Mutating a minibinder against a UPF0033 domain

The target is a UPF0033 domain-containing protein from Sulfolobales, possibly just one domain of the full protein.

Target sequence: MQVLDLTTEECPIPFMKSFATLIKMKNGEQLEVITSDPKCYDMLLEGAKTLQQKVLDSYKKEGKYYVIFERVENRAEKIESTC

Its site is largely helical, with nonpolar Phe15, Met16, Phe19, Ala20 and Ile23 accompanied by charged Lys17, Lys24 and, on a strand, Arg71. The binder has 94 residues and faces the site with two helices.

Starting binder: SEEEEEEEELEILRLKITELPGGRYILTIQVGNRVYTYEGRAKSAEEAIEFVKRAVRELNFKARIYDDYIDIEAKNADELAALFRAMIAFAASQ

Folding the sequences together gives this model.
Amino acid sequence: MQVLDLTTEECPIPFMKSFATLIKMKNGEQLEVITSDPKCYDMLLEGAKTLQQKVLDSYKKEGKYYVIFERVENRAEKIESTC
Amino acid sequence: SEEEEEEEELEILRLKITELPGGRYILTIQVGNRVYTYEGRAKSAEEAIEFVKRAVRELNFKARIYDDYIDIEAKNADELAALFRAMIAFAASQ
Repeated sequence: MQVLDLTTEECPIPFMKSFATLIKMKNGEQLEVITSDPKCYDMLLEGAKTLQQKVLDSYKKEGKYYVIFERVENRAEKIESTC
Repeated sequence: SEEEEEEEELEILRLKITELPGGRYILTIQVGNRVYTYEGRAKSAEEAIEFVKRAVRELNFKARIYDDYIDIEAKNADELAALFRAMIAFAASQ
């Protein structure tokens, strides 16, 4: 499991870095993200829904917010063609 | 119908933002012959472009930045296109 401590970053940086890291990971690998801003925490949860990644756990501990993602390799529809 | 180049490791993802009236915009993302289009809202096209530039810098992508569009080299271009589309849509809805 890879860990990103982004507690010093302002929104939307935790969102950007988390999902850019996650999409580079292999299917089934896990990523723990830590943020100190509740808005960033909400963005992470919403981003997982938008990007169809799995959230294994999410919680608050000692003033920090934790989200555990699991990389899901989606074969998103491509506009690619037809031949 | 062989339109792709023989560079199989990297693709160029082109992001272009076109401003619409009322603080709306069209995001066009092109990867080879594939085109993704998204309409969203931002206070201005300039703010949307600056958001993308910041994302490119923070994520350490190889990119060329032009006045109206940004070219990004990526190995997973389709997923990267989805990521930029989601980031811009979410930021614009804030």

All structures here are computed, and so is every verdict on whether binding rises, falls or holds; nothing is measured. Each variant mutates the running best, initially the starting binder, and is compared with it. Residues belong to the binder unless identified as the target's.

1. Q: What does Glu58→Tyr do in the first helix? A: It comes out level in the prediction. Glutamate lies against target Lys17 and forms a salt bridge with it. Tyrosine gives up the bridge but touches both Lys17 and Ile13 of the target, while Arg54 loses that isoleucine. The new packing may offset the losses.

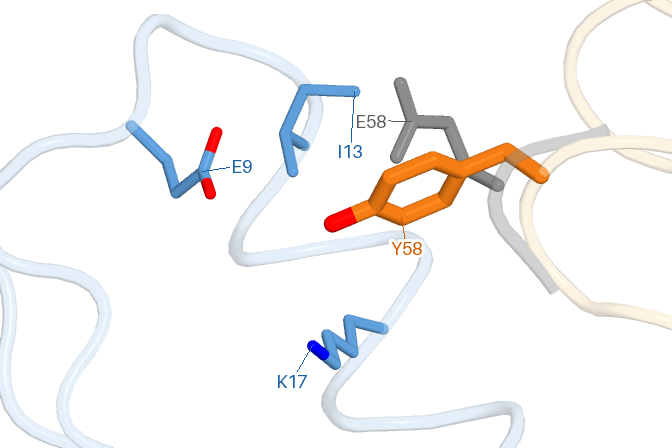
Glu58→Tyr with target Glu9, Ile13 and Lys17; in close-ups the old side chain is gray, the new one orange and target residues blue. Dashes in these pictures mark polar contacts in a single prediction; the text counts only contacts that most of the models share.

2. Q: How does Ala82→Leu fare in the second helix? A: The prediction is about the same. Leucine, like alanine, only grazes target Leu51. Elsewhere, Arg54 leaves target Ile13 and Glu58 loses its packing and salt bridge with target Lys17, apparently at little cost.

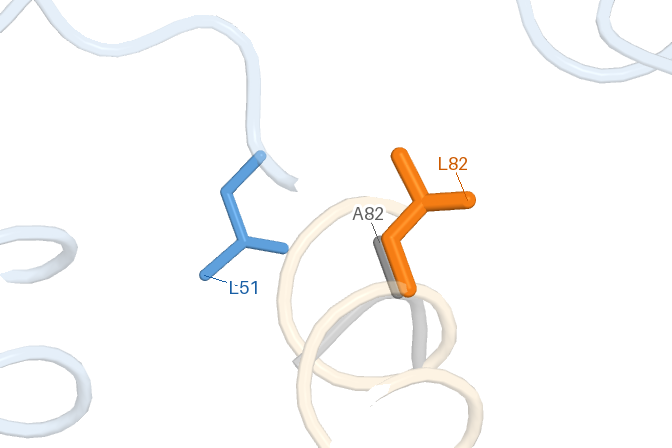
Ala82→Leu beside target Leu51.

3. Q: What about Val35→Ser, in the third strand? A: It comes out even. Neither side chain keeps contact with the target. A backbone hydrogen bond appears between Leu59 and target Lys24, with no evident benefit.

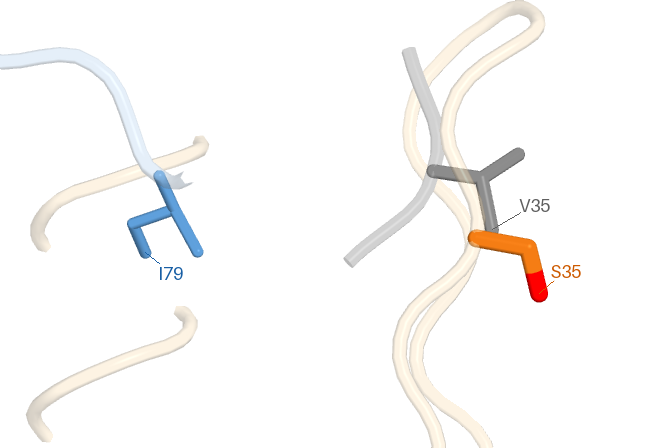
Val35→Ser with target Ile79.

4. Q: What follows from Asn76→His, in a loop? A: The predicted standing holds. Asparagine brushes target Ile23, and histidine adds only glancing contacts with target Arg71 and Glu73. The binder shifts, and the backbone hydrogen bond from Leu59 to target Lys24 appears again.

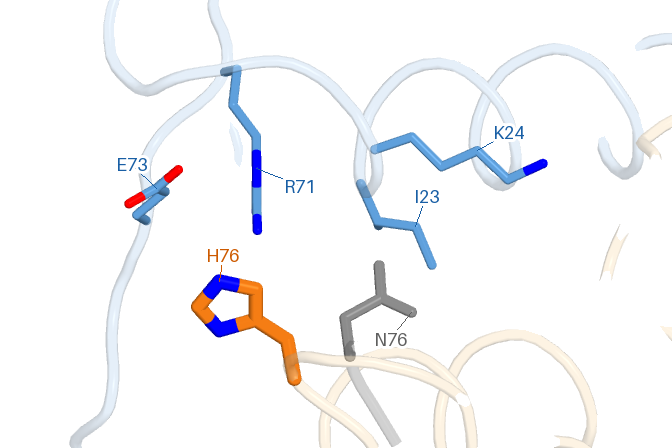
Asn76→His with target Ile23, Lys24, Arg71 and Glu73.

5. Q: And Leu59→Pro, in the first helix? A: This variant comes out level. Proline abandons leucine's contacts with target Met16, Lys17 and Ala20, and the binder repositions. Phe51, Arg54 and Phe61 each lose a contact, but Phe61 and Leu83 reach target Met16, and Asn60 makes a backbone hydrogen bond to target Lys24. The rearrangement may compensate.

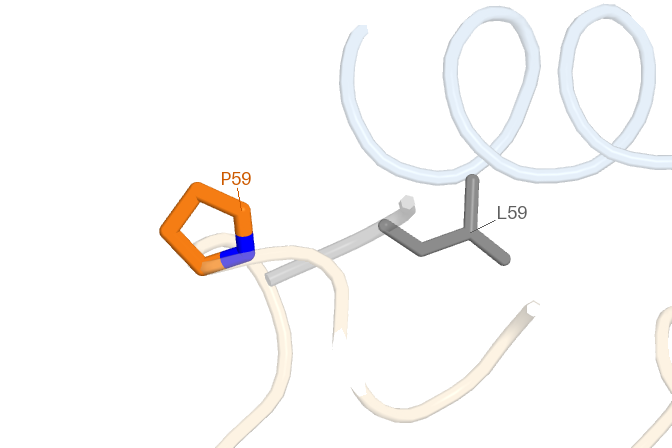
Leu59→Pro, with the old binder laid onto the new pose.

6. Q: Where does Glu4→Arg + Arg54→Ala land? A: About where the running best does. Loop position 4 has no lasting target contact with either charge. Alanine at 54 loses arginine's packing against target Ile13, which suggests that this contact is dispensable.

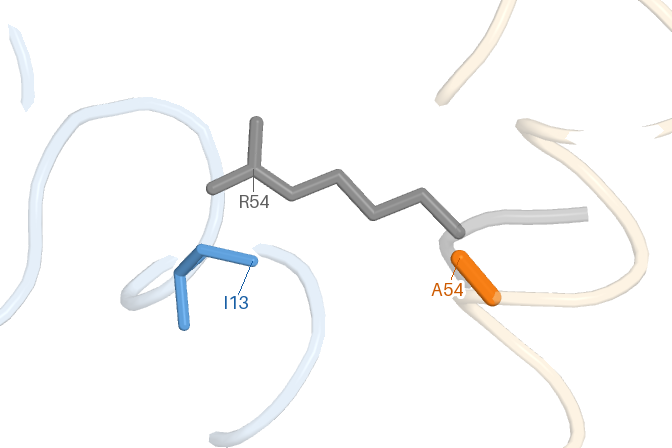
Arg54→Ala beside target Ile13.

7. Q: What does Tyr38→Ala do in the third strand? A: It comes out ahead in the prediction and becomes the running best. Neither residue holds a target contact, but Ala86 now meets target Phe15 and Leu59 lets go of target Lys17. Removing the ring may change how the helices settle, although the contacts give no direct explanation.

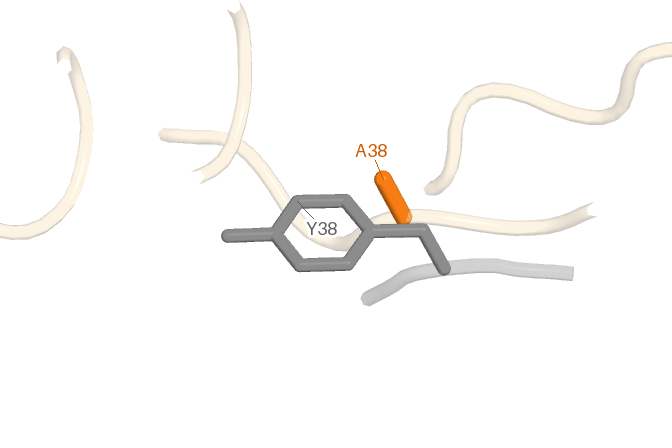
Tyr38→Ala, with the old binder laid onto the new pose.

8. Q: With Ala38 in place, how does Ala92→Phe fare? A: The prediction puts it behind. This second-helix position stays clear of the target, and the only loss is Glu58's packing on target Lys17. The ring might crowd the binder's own fold, but the contacts leave the cause open.

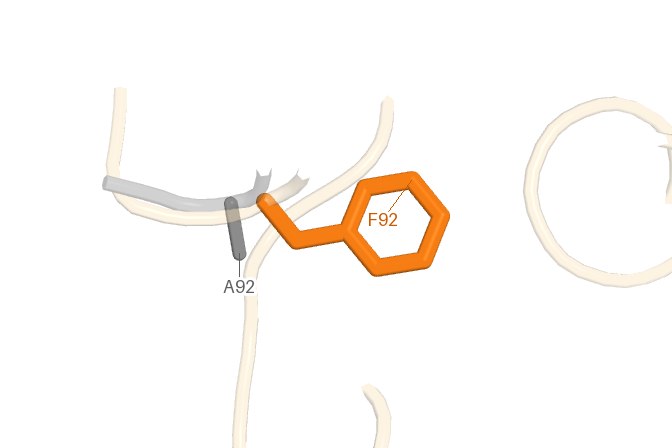
Ala92→Phe in close-up.

9. Q: What comes of Glu8→Asp + Leu59→Phe? A: The pair comes out behind. Aspartate ends a close approach between loop residue Glu8 and the like-charged target Glu73. Phenylalanine keeps leucine's contacts with target Met16 and Ala20 and adds a backbone hydrogen bond to target Lys24. Both changes look helpful, so the contacts do not explain the decline.

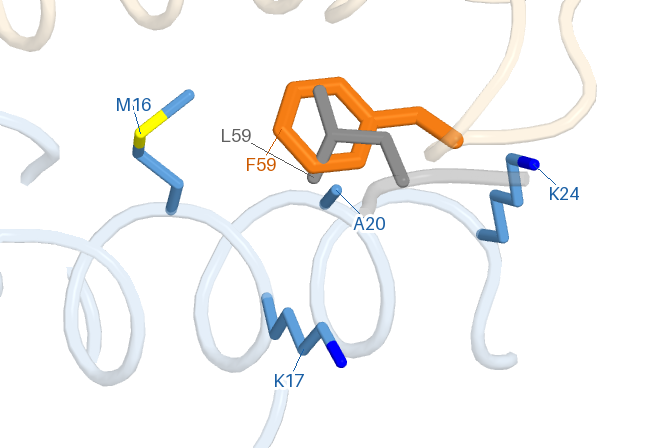
Leu59→Phe with target Met16, Lys17, Ala20 and Lys24.

10. Q: What about Ala55→Phe + Phe90→Tyr, one in each helix? A: They leave the prediction essentially unchanged. Position 55 touches target Met16 either way. Phe90 lies against target Phe15, Met43, Glu46 and Gly47, whereas the more polar tyrosine keeps only Met43; Glu58 also loses target Ile13. Either these losses matter little or the larger residue at 55 offsets them.

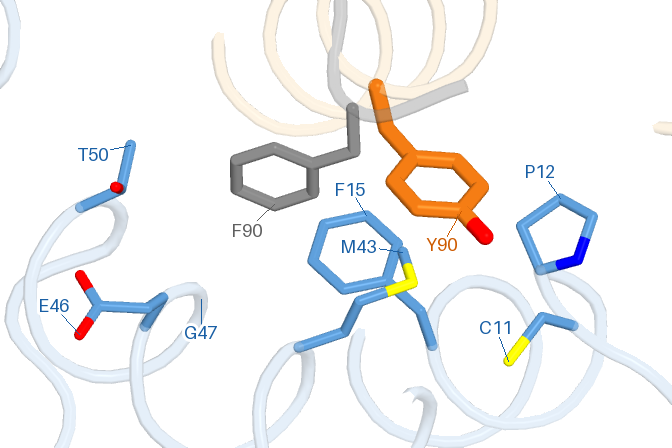
Phe90→Tyr with target residues including Phe15, Met43, Glu46 and Gly47.

11. Q: How does Glu58→His + Glu79→Gln compare? A: It comes out far behind, with no reliable bound arrangement. The glutamates, one per helix, had formed salt bridges with target Lys17 and Arg71, respectively, and neither replacement is negatively charged. Since Glu58→Tyr is tolerated in the starting binder, suspicion falls on position 79, without proof.

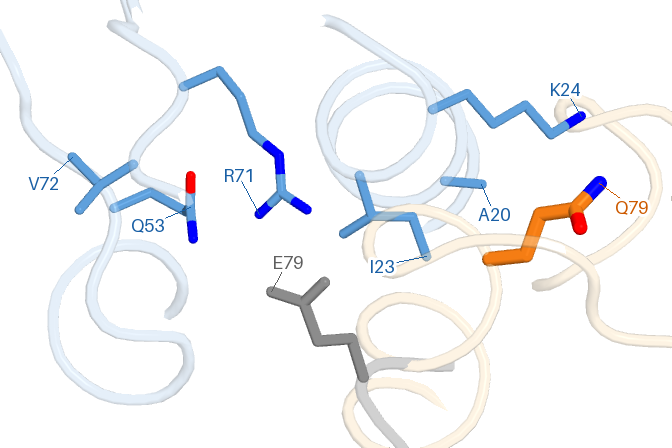
Glu79→Gln laid onto the earlier design's pose, with target residues including Ile23, Lys24 and Arg71.

12. Q: What does Leu83→Met + Ala86→Val do to the second helix? A: It falls behind in the prediction. Methionine keeps leucine's contacts with target Phe15, Phe19 and Ala20, and valine adds target Thr50 and Leu51 to Phe15. However, Phe90 loses target Phe15 and Glu58 loses target Ile13. The branched valine may crowd this patch, though neither mutation is tested alone.

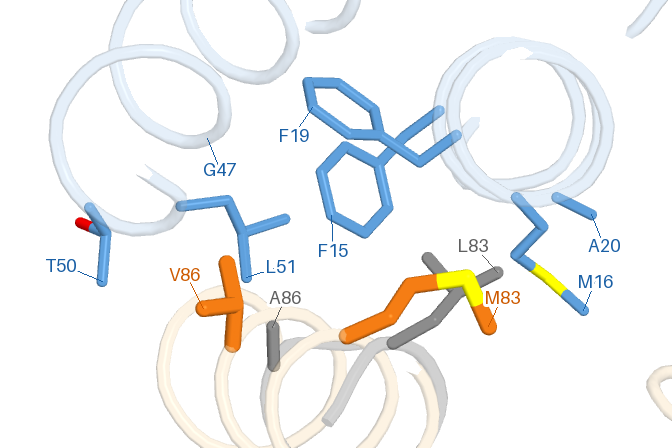
Leu83→Met + Ala86→Val with target residues including Phe15, Phe19, Thr50 and Leu51.

13. Q: What happens with Glu6→Asn + Asn60→Gln, both in loops? A: The variant comes out even. Position 6 stays off the target, and glutamine at 60 gives up only a faint contact with target Lys24, so little seems to be at stake.

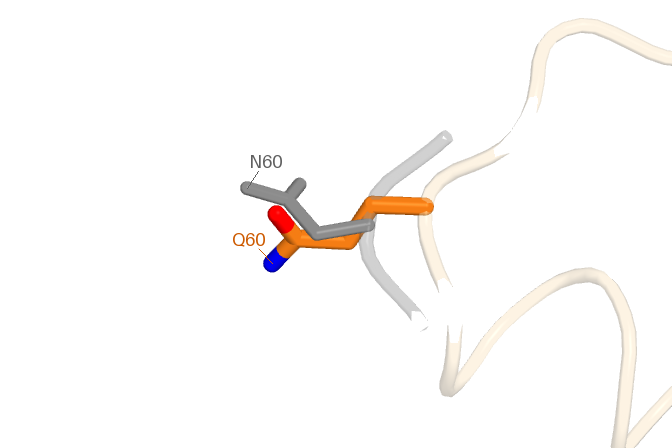
Asn60→Gln in close-up.

14. Q: And Glu79→Pro + Ala86→Leu? A: The prediction places it far behind, and the binder cannot be docked with confidence. Proline cannot keep the salt bridge to target Arg71 and may distort the second helix. Leucine adds bulk where alanine sat against target Phe15. Either could be responsible.

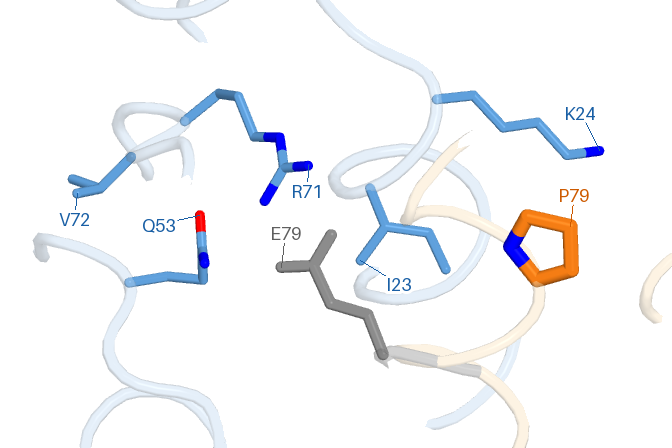
Glu79→Pro laid onto the earlier design's pose, with target residues including Ile23, Gln53 and Arg71.

15. Q: Where does Glu79→Trp + Met87→Arg stand? A: Far behind, with no trustworthy placement on the target. Tryptophan removes the charge that paired with target Arg71, while arginine brings a charge to where methionine met target Phe15 and Met16. Both are plausibly poor matches.

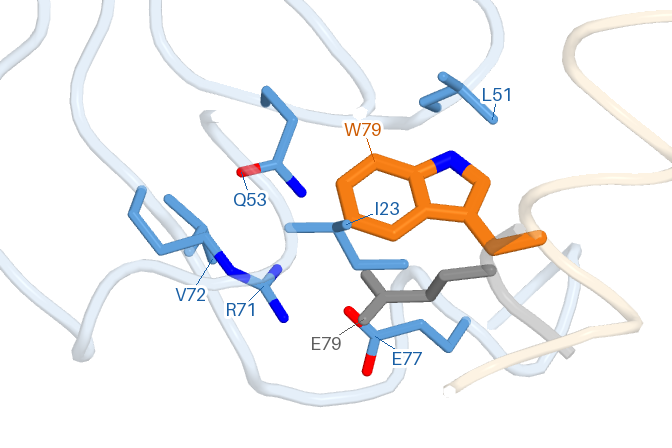
Glu79→Trp with target residues including Ile23, Leu51 and Arg71.

16. Q: What follows from Glu79→Arg + Leu80→Arg? A: This pair comes out far behind, its binding position uncertain. Position 79 now has the same charge as its former partner, target Arg71, and position 80 loses the leucine that rested on target Ile23. Repulsion and lost nonpolar packing may both contribute.

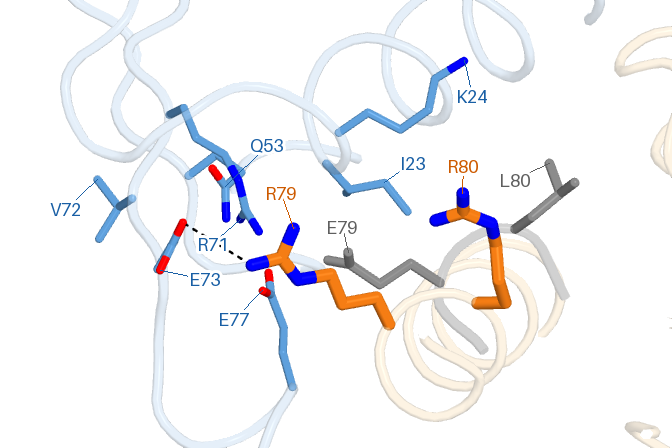
Glu79→Arg + Leu80→Arg with target residues including Ile23, Lys24 and Arg71.

17. Q: How does Phe61→Met fare, in the loop after the first helix? A: It lands far behind in the prediction, without a dependable bound structure. Phenylalanine had lain against target Lys24. Its rigid ring may support the lysine's hydrocarbon stem, or brace the binder's own loop, in a way flexible methionine cannot.

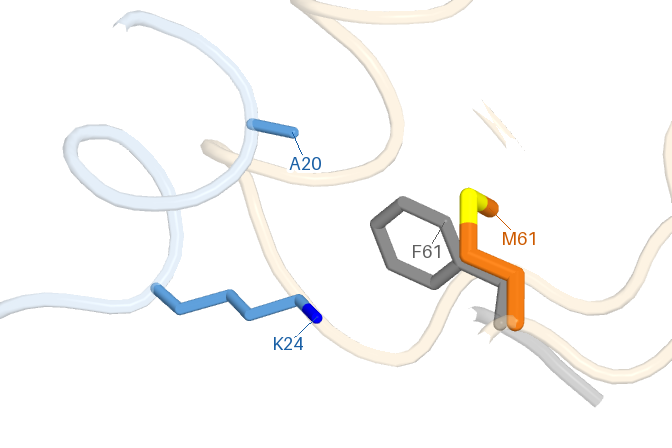
Phe61→Met laid onto the earlier design's pose, with target Ala20 and Lys24.

18. Q: What does Glu6→Asn do alone? A: It comes out level. This loop position again makes no lasting contact. Glu58 loses its packing on target Lys17, as in variant 8, so that loss probably does not explain the decline there.

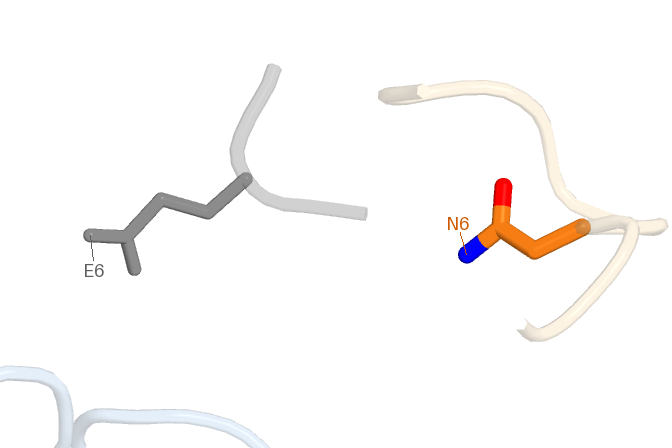
Glu6→Asn, with the old binder laid onto the new pose.

19. Q: What comes of Leu59→Met + Asn76→Gln? A: It comes out far ahead in the prediction and becomes the running best. Methionine keeps the contacts with target Met16 and Ala20 and adds a backbone hydrogen bond to target Lys24. Glutamine packs against target Ile23, whose backbone asparagine had hydrogen-bonded, and Glu58 gains target Met16. The longer side chains may fit more snugly, but neither can be credited alone. The Lys24 bond seems insufficient by itself, since it also appears in variants 3, 4 and 9.

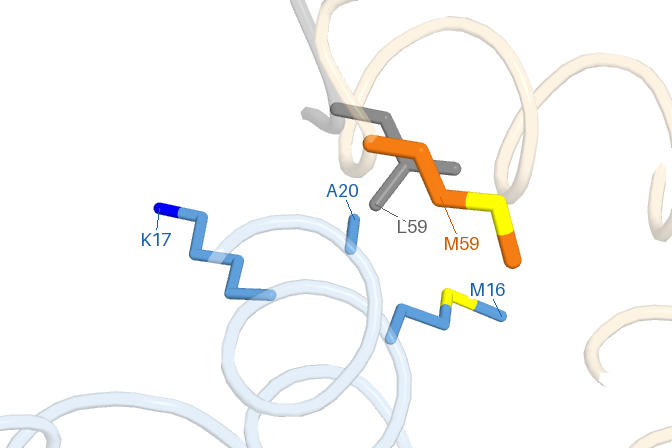
Leu59→Met with target Met16, Lys17 and Ala20.

The best design overall carries Tyr38→Ala + Leu59→Met + Asn76→Gln. It comes out far ahead of the starting binder in the prediction, with a confidently modelled interface.

Final binder: SEEEEEEEELEILRLKITELPGGRYILTIQVGNRVYTAEGRAKSAEEAIEFVKRAVREMNFKARIYDDYIDIEAKQADELAALFRAMIAFAASQ

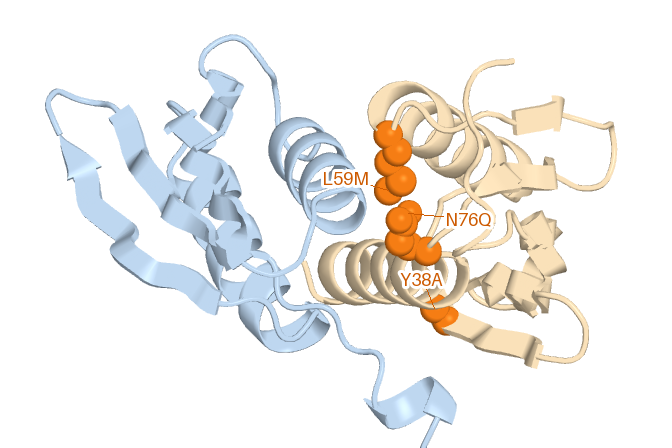
The final complex, with the target pale blue, the binder pale orange and the side chains that differ from the start as orange spheres.

What does this target want? The predictions favor nonpolar cover across its helical face. Phe51, Ala55 and Met59 meet target Met16, Leu83 and Met87 share target Phe15, Leu80 and Gln76 rest on target Ile23, and Phe90 reaches target Met43 and Glu46. Methionine at 59 and glutamine at 76 are favored as a pair, alongside a small residue at 38, away from the interface.

The predictions also favor the aromatic Phe61 against target Lys24 and an acidic Glu79 facing target Arg71. Every replacement of Glu79 falls far behind, though always with a second mutation. Positions 54 and 58 appear more forgiving. The changes to avoid are methionine at 61, phenylalanine at 92 and, on the evidence of paired mutations only, losing the charge at 79, enlarging Ala86, putting phenylalanine at 59 or placing arginine at 80 or 87.